Interviewer: The target is the septation regulator SpoVG from Eubacteriales: MTITDIKIRKLIDEGKVRAVVSVTFDDSLVCHDIRVIAGEQREFIATPSRRTSDGTFIDIVHPINSAFRTFLEESVLKAYHEELDRRSQQQAPGE

The starting antibody Fv, numbered sequentially along each chain, is: VH: QVQLVQSGAEVRKPGASVKVSCKASGDTFLYDATSWVRQAPGQGLEWMGSISLYRAILAYAQKFQGRVTITADESTSTAYMELSSLRSEDTAIYYCARQEPNKPGLDSWGKGTLVTVSS VL: DIQMTQSPSTLSASIGDRVTITCRASEGINKGLAWYQQKPGKAPKLLIYKASTLQSGAPSRFSGSGSGTDFTLTISSLQPDDFATYYCQQYYSDVKTFGGGTKLEIK

Computed backbone of the complex, before any changes:
């Protein structure tokens, strides 16, 4: 399974959620609402979840093995930091 | 199976603070929620609060709001509960308990930490 | 915080009896309710979640029912190992609450 596109849909400056991300797999399947979370020691990702009627959160889409979880997380975090860099360069004077 | 190992018994005077630790085994701590539940001698269970790093949730029971602080350190897989302005009625066994991210219920519990508050 | 009222506070029963314990929430919690068993000197143990789903490893003689505000825990045929204190807990909100407990004693 290959990641073929990553889009940073929203950057968030406050709180623990720092970005909302869409990931396209094999040019065929998009997963929306992947979130970049600022943890105390490191950044990580959370996959899409919903709150069920009994109050429990469940992941709608998630990696089922640690190798793929690591690959997805590293790919998303790389794209997130590239977008941060791009935005900081765009804020330079001179339109 | 996640195992939860809690810090040892504590004795404190009224007005002091106490900080209890809860170390989780395995590699799922980031994803799991940790709750703190206390039980005074001869009394029932009392939920104090919970933390989930993965879900970005930190919640406290209203009774403890302002006196309890719950934190978590992913690098050591350890959750902490600190209770300040101790009174004699805070004498209790303090449990940590774990919930996995996609299933309700506290399915692993520490053995408890006795905190005694006496003058 | 959602209040959980549990009854009875103490119940005496004999081996083989059918036992029912009730729990009421101060507001609707759907099926966001768990049941725990606690024996003296030990941490609580999860028995039931989602009001009626039996936890892996829990004996099949335990069952739960209810939705909204009124819930029951039933032991179909009481065994010696079942003498303990039982707690309901709502987890519907981020702020959880336990019921006051029901101590089940041998008659």
């Amino acid at each position: 399974m290959t990641i073929t596109d990553i889009k940073i849909r929203k950057l968030i400056d406050e709180g623990k959620v720092r970005a909302v991300v869409s990931v396209t797999f094999d040019d065929s399947l998009v997963c929306h609402d992947i979130r970049v979370i600022a943890g105390e020691q490191r950044e990580f990702i959370a996959t899409p979840s919903r709150r069920t009627s009994d109050g429990t959160f469940i992941d709608i889409v998630h990696p089922i093995n640690s190798a793929f979880r690591t690959f997805l997380e590293e790919s998303v975090l790389k794209a997130y930091h590239e977008e941060l860099d791009r935005r900081s360069q765009q804020q330079a004077p001179g339109e | 199976q996640v195992q939860l190992v809690q810090s040892g018994a504590e004795v404190r005077k009224p007005g002091a603070s106490v900080k209890v630790s809860c170390k989780a085994s395995g590699d799922t701590f980031l994803y799991d929620a940790t709750s703190w539940v206390r039980q005074a001698p001869g009394q029932g269970l009392e939920w104090m609060g919970s933390i989930s790093l993965y879900r970005a949730i930190l919640a406290y029971a209203q009774k403890f709001q302002g006196r309890v602080t719950i934190t978590a350190d992913e690098s050591t897989s350890t959750a902490y509960m600190e209770l300040s302005s101790l009174r004699s009625e805070d004498t209790a066994i303090y449990y940590c308990a774990r919930q996995e991210p996609n299933k309700p219920g506290l399915d692993s519990w520490g053995k408890g930490t006795l905190v005694t508050v006496s003058s | 915080d959602i209040q959980m009222t549990q009854s009875p506070s103490t119940l005496s029963a004999s081996i083989g009896d059918r036992v029912t314990i009730t729990c009421r929430a101060s507001e609707g919690i759907n099926k966001g309710l768990a049941w725990y068993q606690q024996k003296p000197g030990k941490a609580p143990k999860l028995l039931i979640y989602k009001a009626s789903t039996l936890q892996s490893g829990a004996p099949s003689r335990f069952s739960g029912s209810g939705s909204g505000t009124d819930f029951t825990l039933t032991i179909s045929s009481l065994q010696p190992d079942d003498f303990a204190t039982y707690y309901c807990q709502q987890y519907y909100s981020d702020v959880k609450t336990f019921g006051g407990g029901t101590k089940l004693e041998i008659k």

Designer: Every structure and binding effect here is computed, not measured.

Interviewer: Is light Y92K predicted to bind worse than the starting template?

Designer: Yes, worse. In CDR-L3, lysine keeps tyrosine's backbone hydrogen bond to target Arg51 and its packing against Asp54. Heavy Tyr54 and Asn102 lose contacts with target Asp59, which the local change doesn't explain.

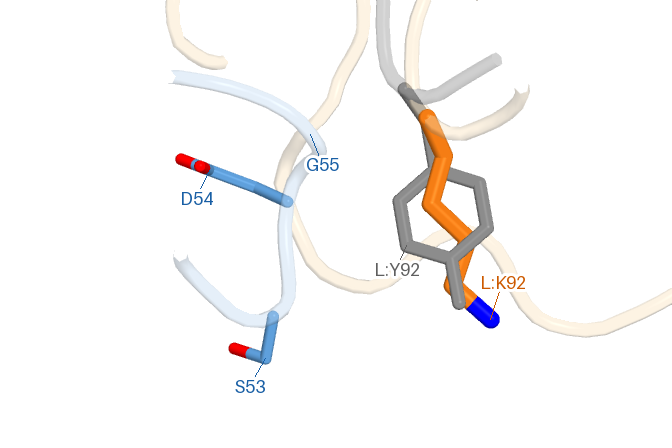
Light Y92K beside target Ser53, Asp54 and Gly55, with the old side chain gray, the new orange and target residues blue. The close-ups each come from a single predicted structure, whose polar contacts are dashed; the discussion ignores those that don't recur across predictions.

Interviewer: Should light Y91T/Y92K bind worse than the template?

Designer: Yes, far worse. Tyr91 packs against target Asp54 and hydrogen-bonds to it, whereas threonine hardly reaches it. Lys92 also loses its bond to target Arg51. The drop exceeds that of Y92K alone, suggesting the ring at 91 matters.

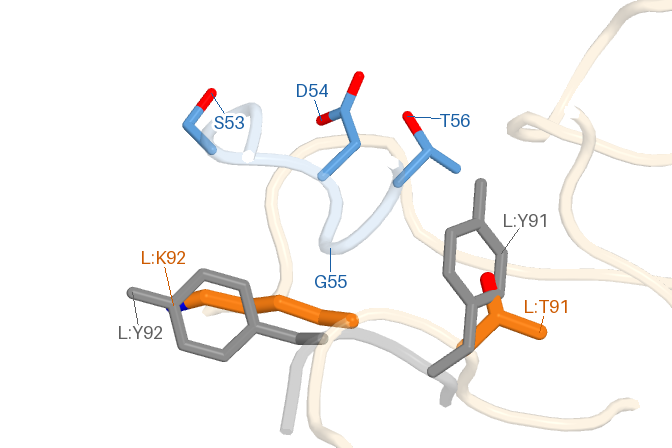
Light Y91T/Y92K near target Ser53, Asp54, Gly55 and Thr56.

Interviewer: In which direction does heavy R55H/P101E push predicted binding?

Designer: Sharply downward, with no reliable placement on the target. Arg55 in CDR-H2 normally lies against target Phe57 and forms a salt bridge with Asp59, while CDR-H3's Pro101 grazes that phenylalanine. Removing a positive charge and adding a negative one near an aspartate could both hurt.

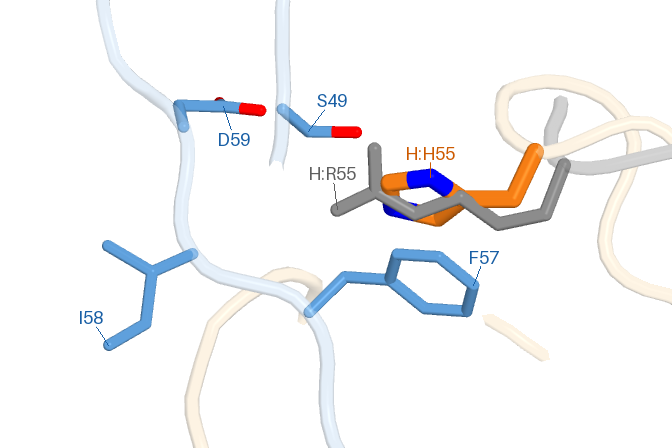
Heavy R55H near target Ser49, Phe57, Ile58 and Asp59.

Interviewer: Would light N30G/Y92R bind more weakly or more strongly?

Designer: More weakly, by prediction. Glycine gives up Asn30's packing and hydrogen bond from CDR-L1 to target Ser53. Arg92 picks up a bond to that serine's backbone, but the heavy chain again loses contacts with target Asp59.

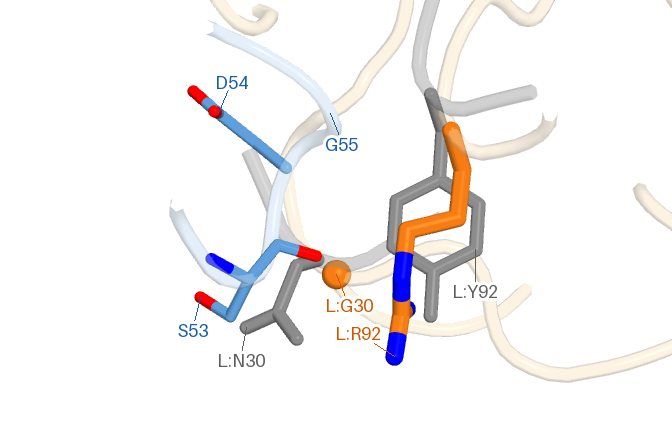
Light N30G/Y92R near target Ser53, Asp54 and Gly55.

Interviewer: Does heavy Y31N/P101G outperform the template?

Designer: No, it is predicted to fall far short, and its pose is uncertain. The variant removes the CDR-H1 tyrosine that rests against target Arg69, in a helix, and glycine may loosen CDR-H3. Either could be responsible.

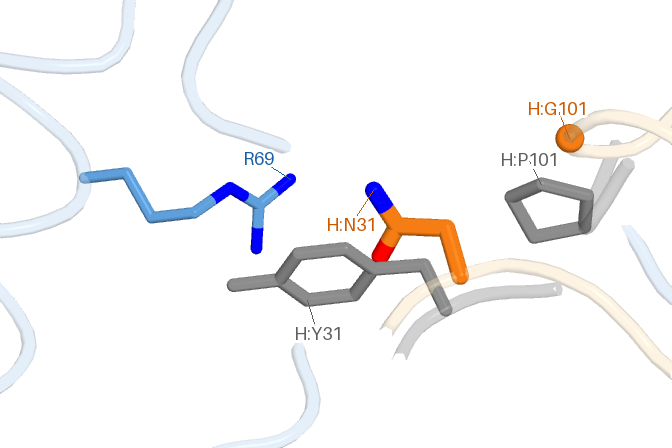
Heavy Y31N/P101G laid onto the earlier design's pose, near target Arg69.

Interviewer: Is heavy L30F with light N30S worse at binding?

Designer: No, it is predicted to be better, and becomes the template. Leucine packs against target Phe44, while the broader phenylalanine covers Arg42 too. The heavy framework gains contacts with target Gln41 and Arg42, and light Ser30 preserves the bond to target Ser53's backbone. The added packing plausibly helps, though neither substitution is tested alone.

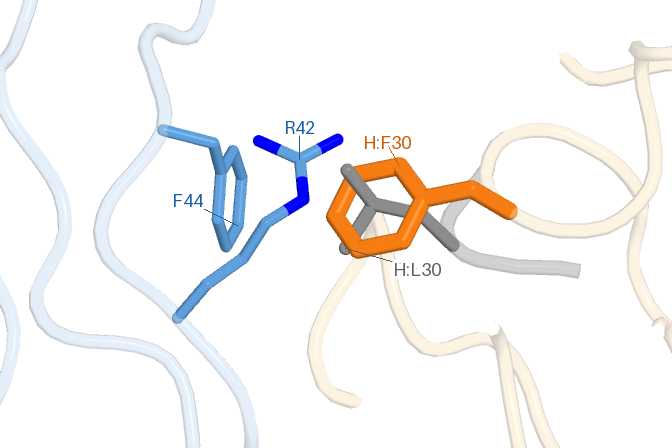
Heavy L30F beside target Arg42 and Phe44.

Interviewer: Should heavy R55Q with light S93A bind worse than this new template?

Designer: Yes, far worse. Neutral glutamine loses the salt bridge to target Asp59 and only brushes Phe57. Alanine drops Ser93's faint contact with target Arg51, and neighbouring light Asp94 loses its salt bridge there. Both chains thus forfeit a charge pair.

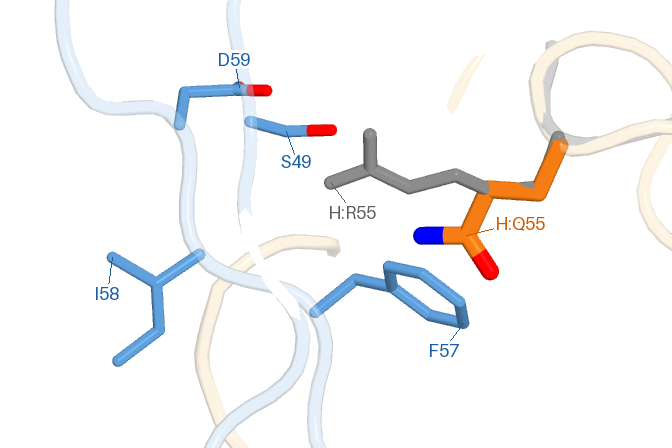
Heavy R55Q near target Ser49, Phe57, Ile58 and Asp59.

Interviewer: Which way does heavy F30I/P101L move the prediction?

Designer: Downward. Isoleucine keeps target Phe44 but not Arg42, and the framework's bond from heavy Ala72 to target Gln41 disappears. Leu101 only grazes target Asp59, to which it offers no polar group. This fits a preference for a ring at heavy 30, without isolating it.

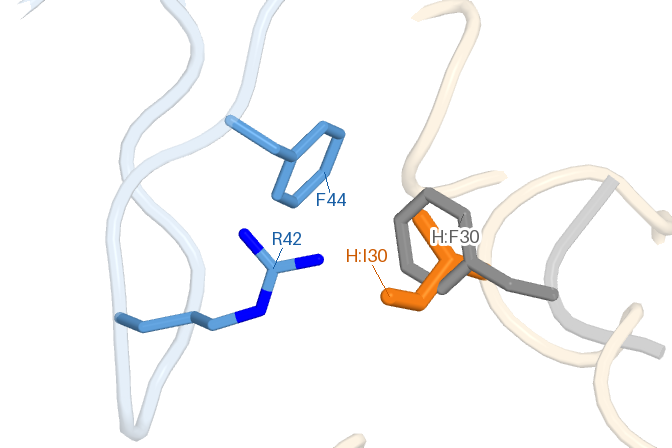
Heavy F30I beside target Arg42 and Phe44.

Interviewer: Would heavy Y31N with light Y92L be weaker or stronger?

Designer: Much weaker, most likely, and no dependable pose emerges. The tyrosines resting on target Arg69 and Asp54 are both gone. Asn31 now appears in two such variants, which casts suspicion on it.

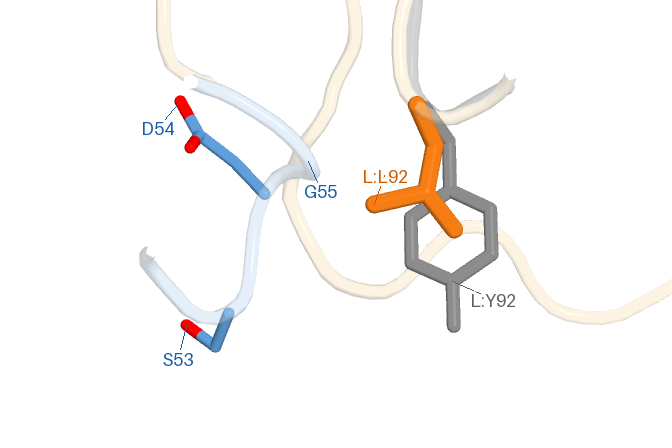
Light Y92L laid onto the earlier design's pose, near target Ser53, Asp54 and Gly55.

Interviewer: Is it fair to say heavy F30Y with light Y91Q beats the template?

Designer: No, predicted binding is far poorer, with the placement unresolved. Tyrosine adds a hydroxyl to the ring lying on target Arg42 and Phe44, and glutamine removes the ring against target Asp54. The latter echoes Y91T, but the hydroxyl could also be costly.

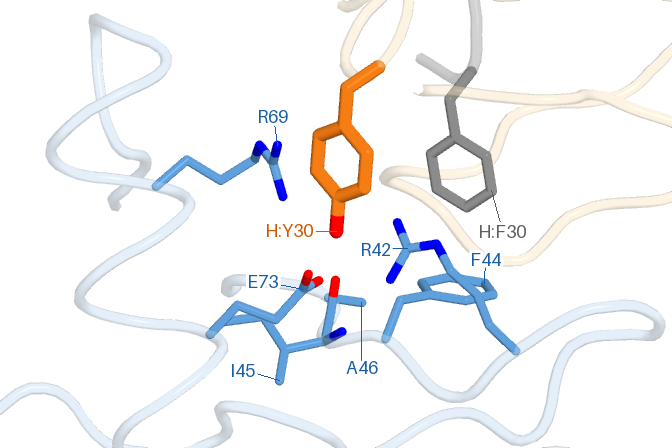
Heavy F30Y among target Arg42, Phe44, Ile45, Ala46, Arg69 and Glu73.

Interviewer: Is heavy P101N with light Y92K a worse binder?

Designer: No, the prediction improves, and both carry forward. Unlike proline, Asn101 hydrogen-bonds to target Asp59. Lys92 trades the bond to target Arg51 for packing on Ser53, and keeps Asp54. Heavy Arg55 gains a bond to target Ser49, although heavy Tyr54 releases target Asp59 and light Tyr91 loses its bond to target Asp54. Since Y92K alone hurt the starting design, either asparagine drives the gain or lysine's value depends on context.

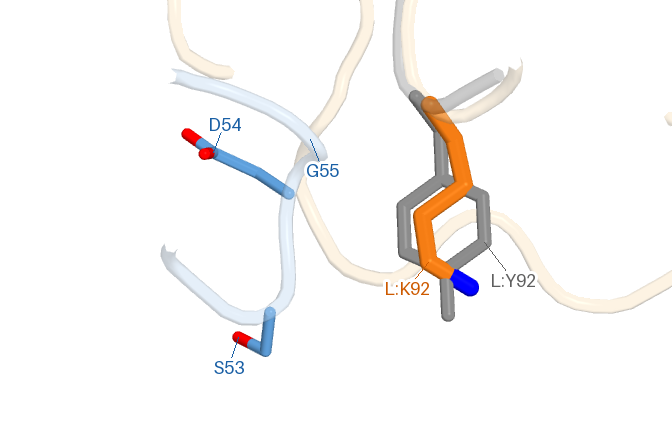
Light Y92K beside target Ser53, Asp54 and Gly55.

Interviewer: Should heavy L53H with light S30K fall below the updated template?

Designer: Yes, it should bind worse. Histidine, like the leucine before it in CDR-H2, only skims the target around Gln41 and Phe44. Lysine still packs against target Ser53 but loses serine's hydrogen bond, one possible reason for the drop.

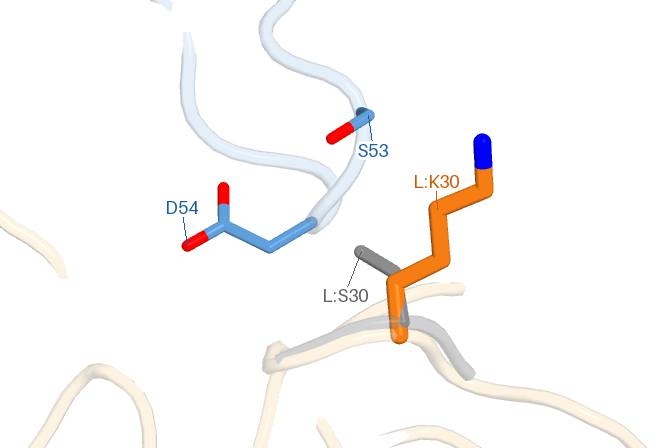
Light S30K beside target Ser53 and Asp54.

Interviewer: Where does heavy A56V push predicted binding?

Designer: Upward, so it joins the template. This CDR-H2 alanine scarcely reaches target Lys16, whereas valine packs against it. As the only substitution, it earns the credit, probably because its extra methyl groups meet the lysine's hydrocarbon stem.

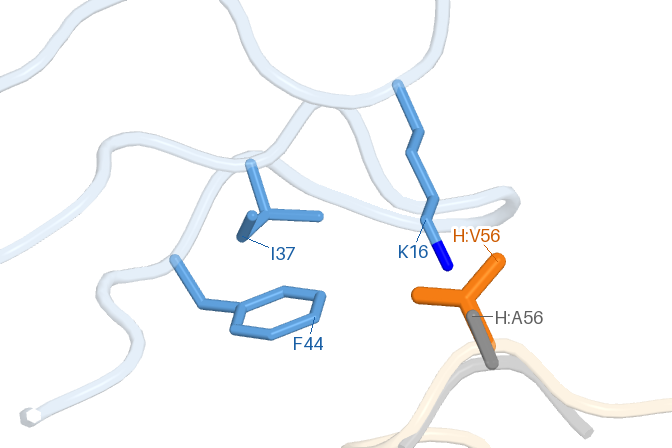
Heavy A56V near target Lys16, Ile37 and Phe44.

Interviewer: Would heavy Y31R with light S30G bind more weakly or more strongly?

Designer: Probably neither; they are predicted to be about equal, and the template stays. Arginine still packs against target Arg69 despite the like charges, perhaps because its long, flat-ended side chain can stand in for a ring. Glycine loses target Ser53, while heavy Asn102 gains packing on target Ile58, so effects may be cancelling.

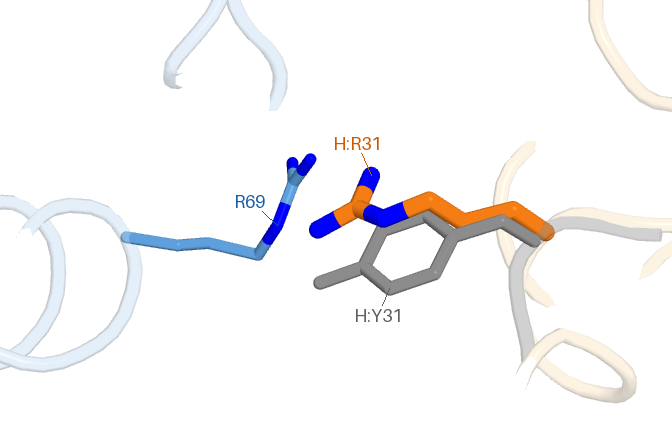
Heavy Y31R beside target Arg69.

Interviewer: Does heavy Y31V with light G32F outperform the template?

Designer: No, it is predicted to do far worse, without a trustworthy pose. Valine may be too short to replace tyrosine against target Arg69. Phenylalanine may also crowd the spot where CDR-L1's Gly32 just meets target Asp54.

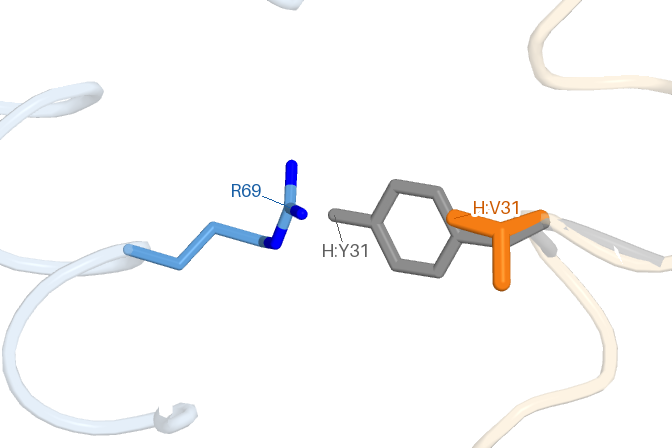
Heavy Y31V laid onto the earlier design's pose, near target Arg69.

Interviewer: Which design is best overall?

Designer: The one carrying heavy L30F/A56V/P101N and light N30S/Y92K. It is predicted to bind far better than the start, with a confidently modelled interface: VH: QVQLVQSGAEVRKPGASVKVSCKASGDTFFYDATSWVRQAPGQGLEWMGSISLYRVILAYAQKFQGRVTITADESTSTAYMELSSLRSEDTAIYYCARQENNKPGLDSWGKGTLVTVSS VL: DIQMTQSPSTLSASIGDRVTITCRASEGISKGLAWYQQKPGKAPKLLIYKASTLQSGAPSRFSGSGSGTDFTLTISSLQPDDFATYYCQQYKSDVKTFGGGTKLEIK

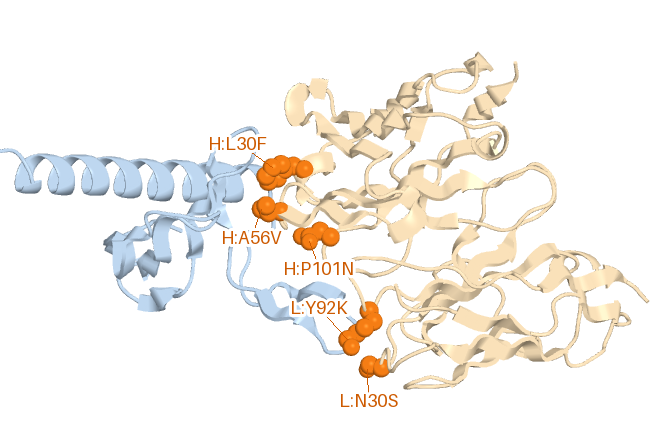
The final complex, with the target pale blue, the binder pale orange and side chains that differ from the start as orange spheres.

Interviewer: What does this target want from a binder?

Designer: The predictions favor arginine at heavy 55, pairing with target Asp59 and lying against Phe57, with heavy Asn102 also bonding to that aspartate. Asparagine suits heavy 101, though its own bond is not evident in the final model. They favor phenylalanine at heavy 30 over target Arg42 and Phe44, valine at heavy 56 against target Lys16, and a large side chain, tyrosine or possibly arginine, at heavy 31 against target Arg69.

On the light chain, they favor Ser30 bonding to target Ser53, Asp94 pairing with target Arg51, and keeping Tyr91. Lys92 fits beside target Ser53 and Asp54, but improvement appears only together with heavy Asn101.

They argue against removing the charge at heavy 55, shortening heavy 31, replacing the ring at light 91, or adding bulk at light 32. Each warning comes from paired substitutions, so the evidence for any one position is less firm than for valine at heavy 56.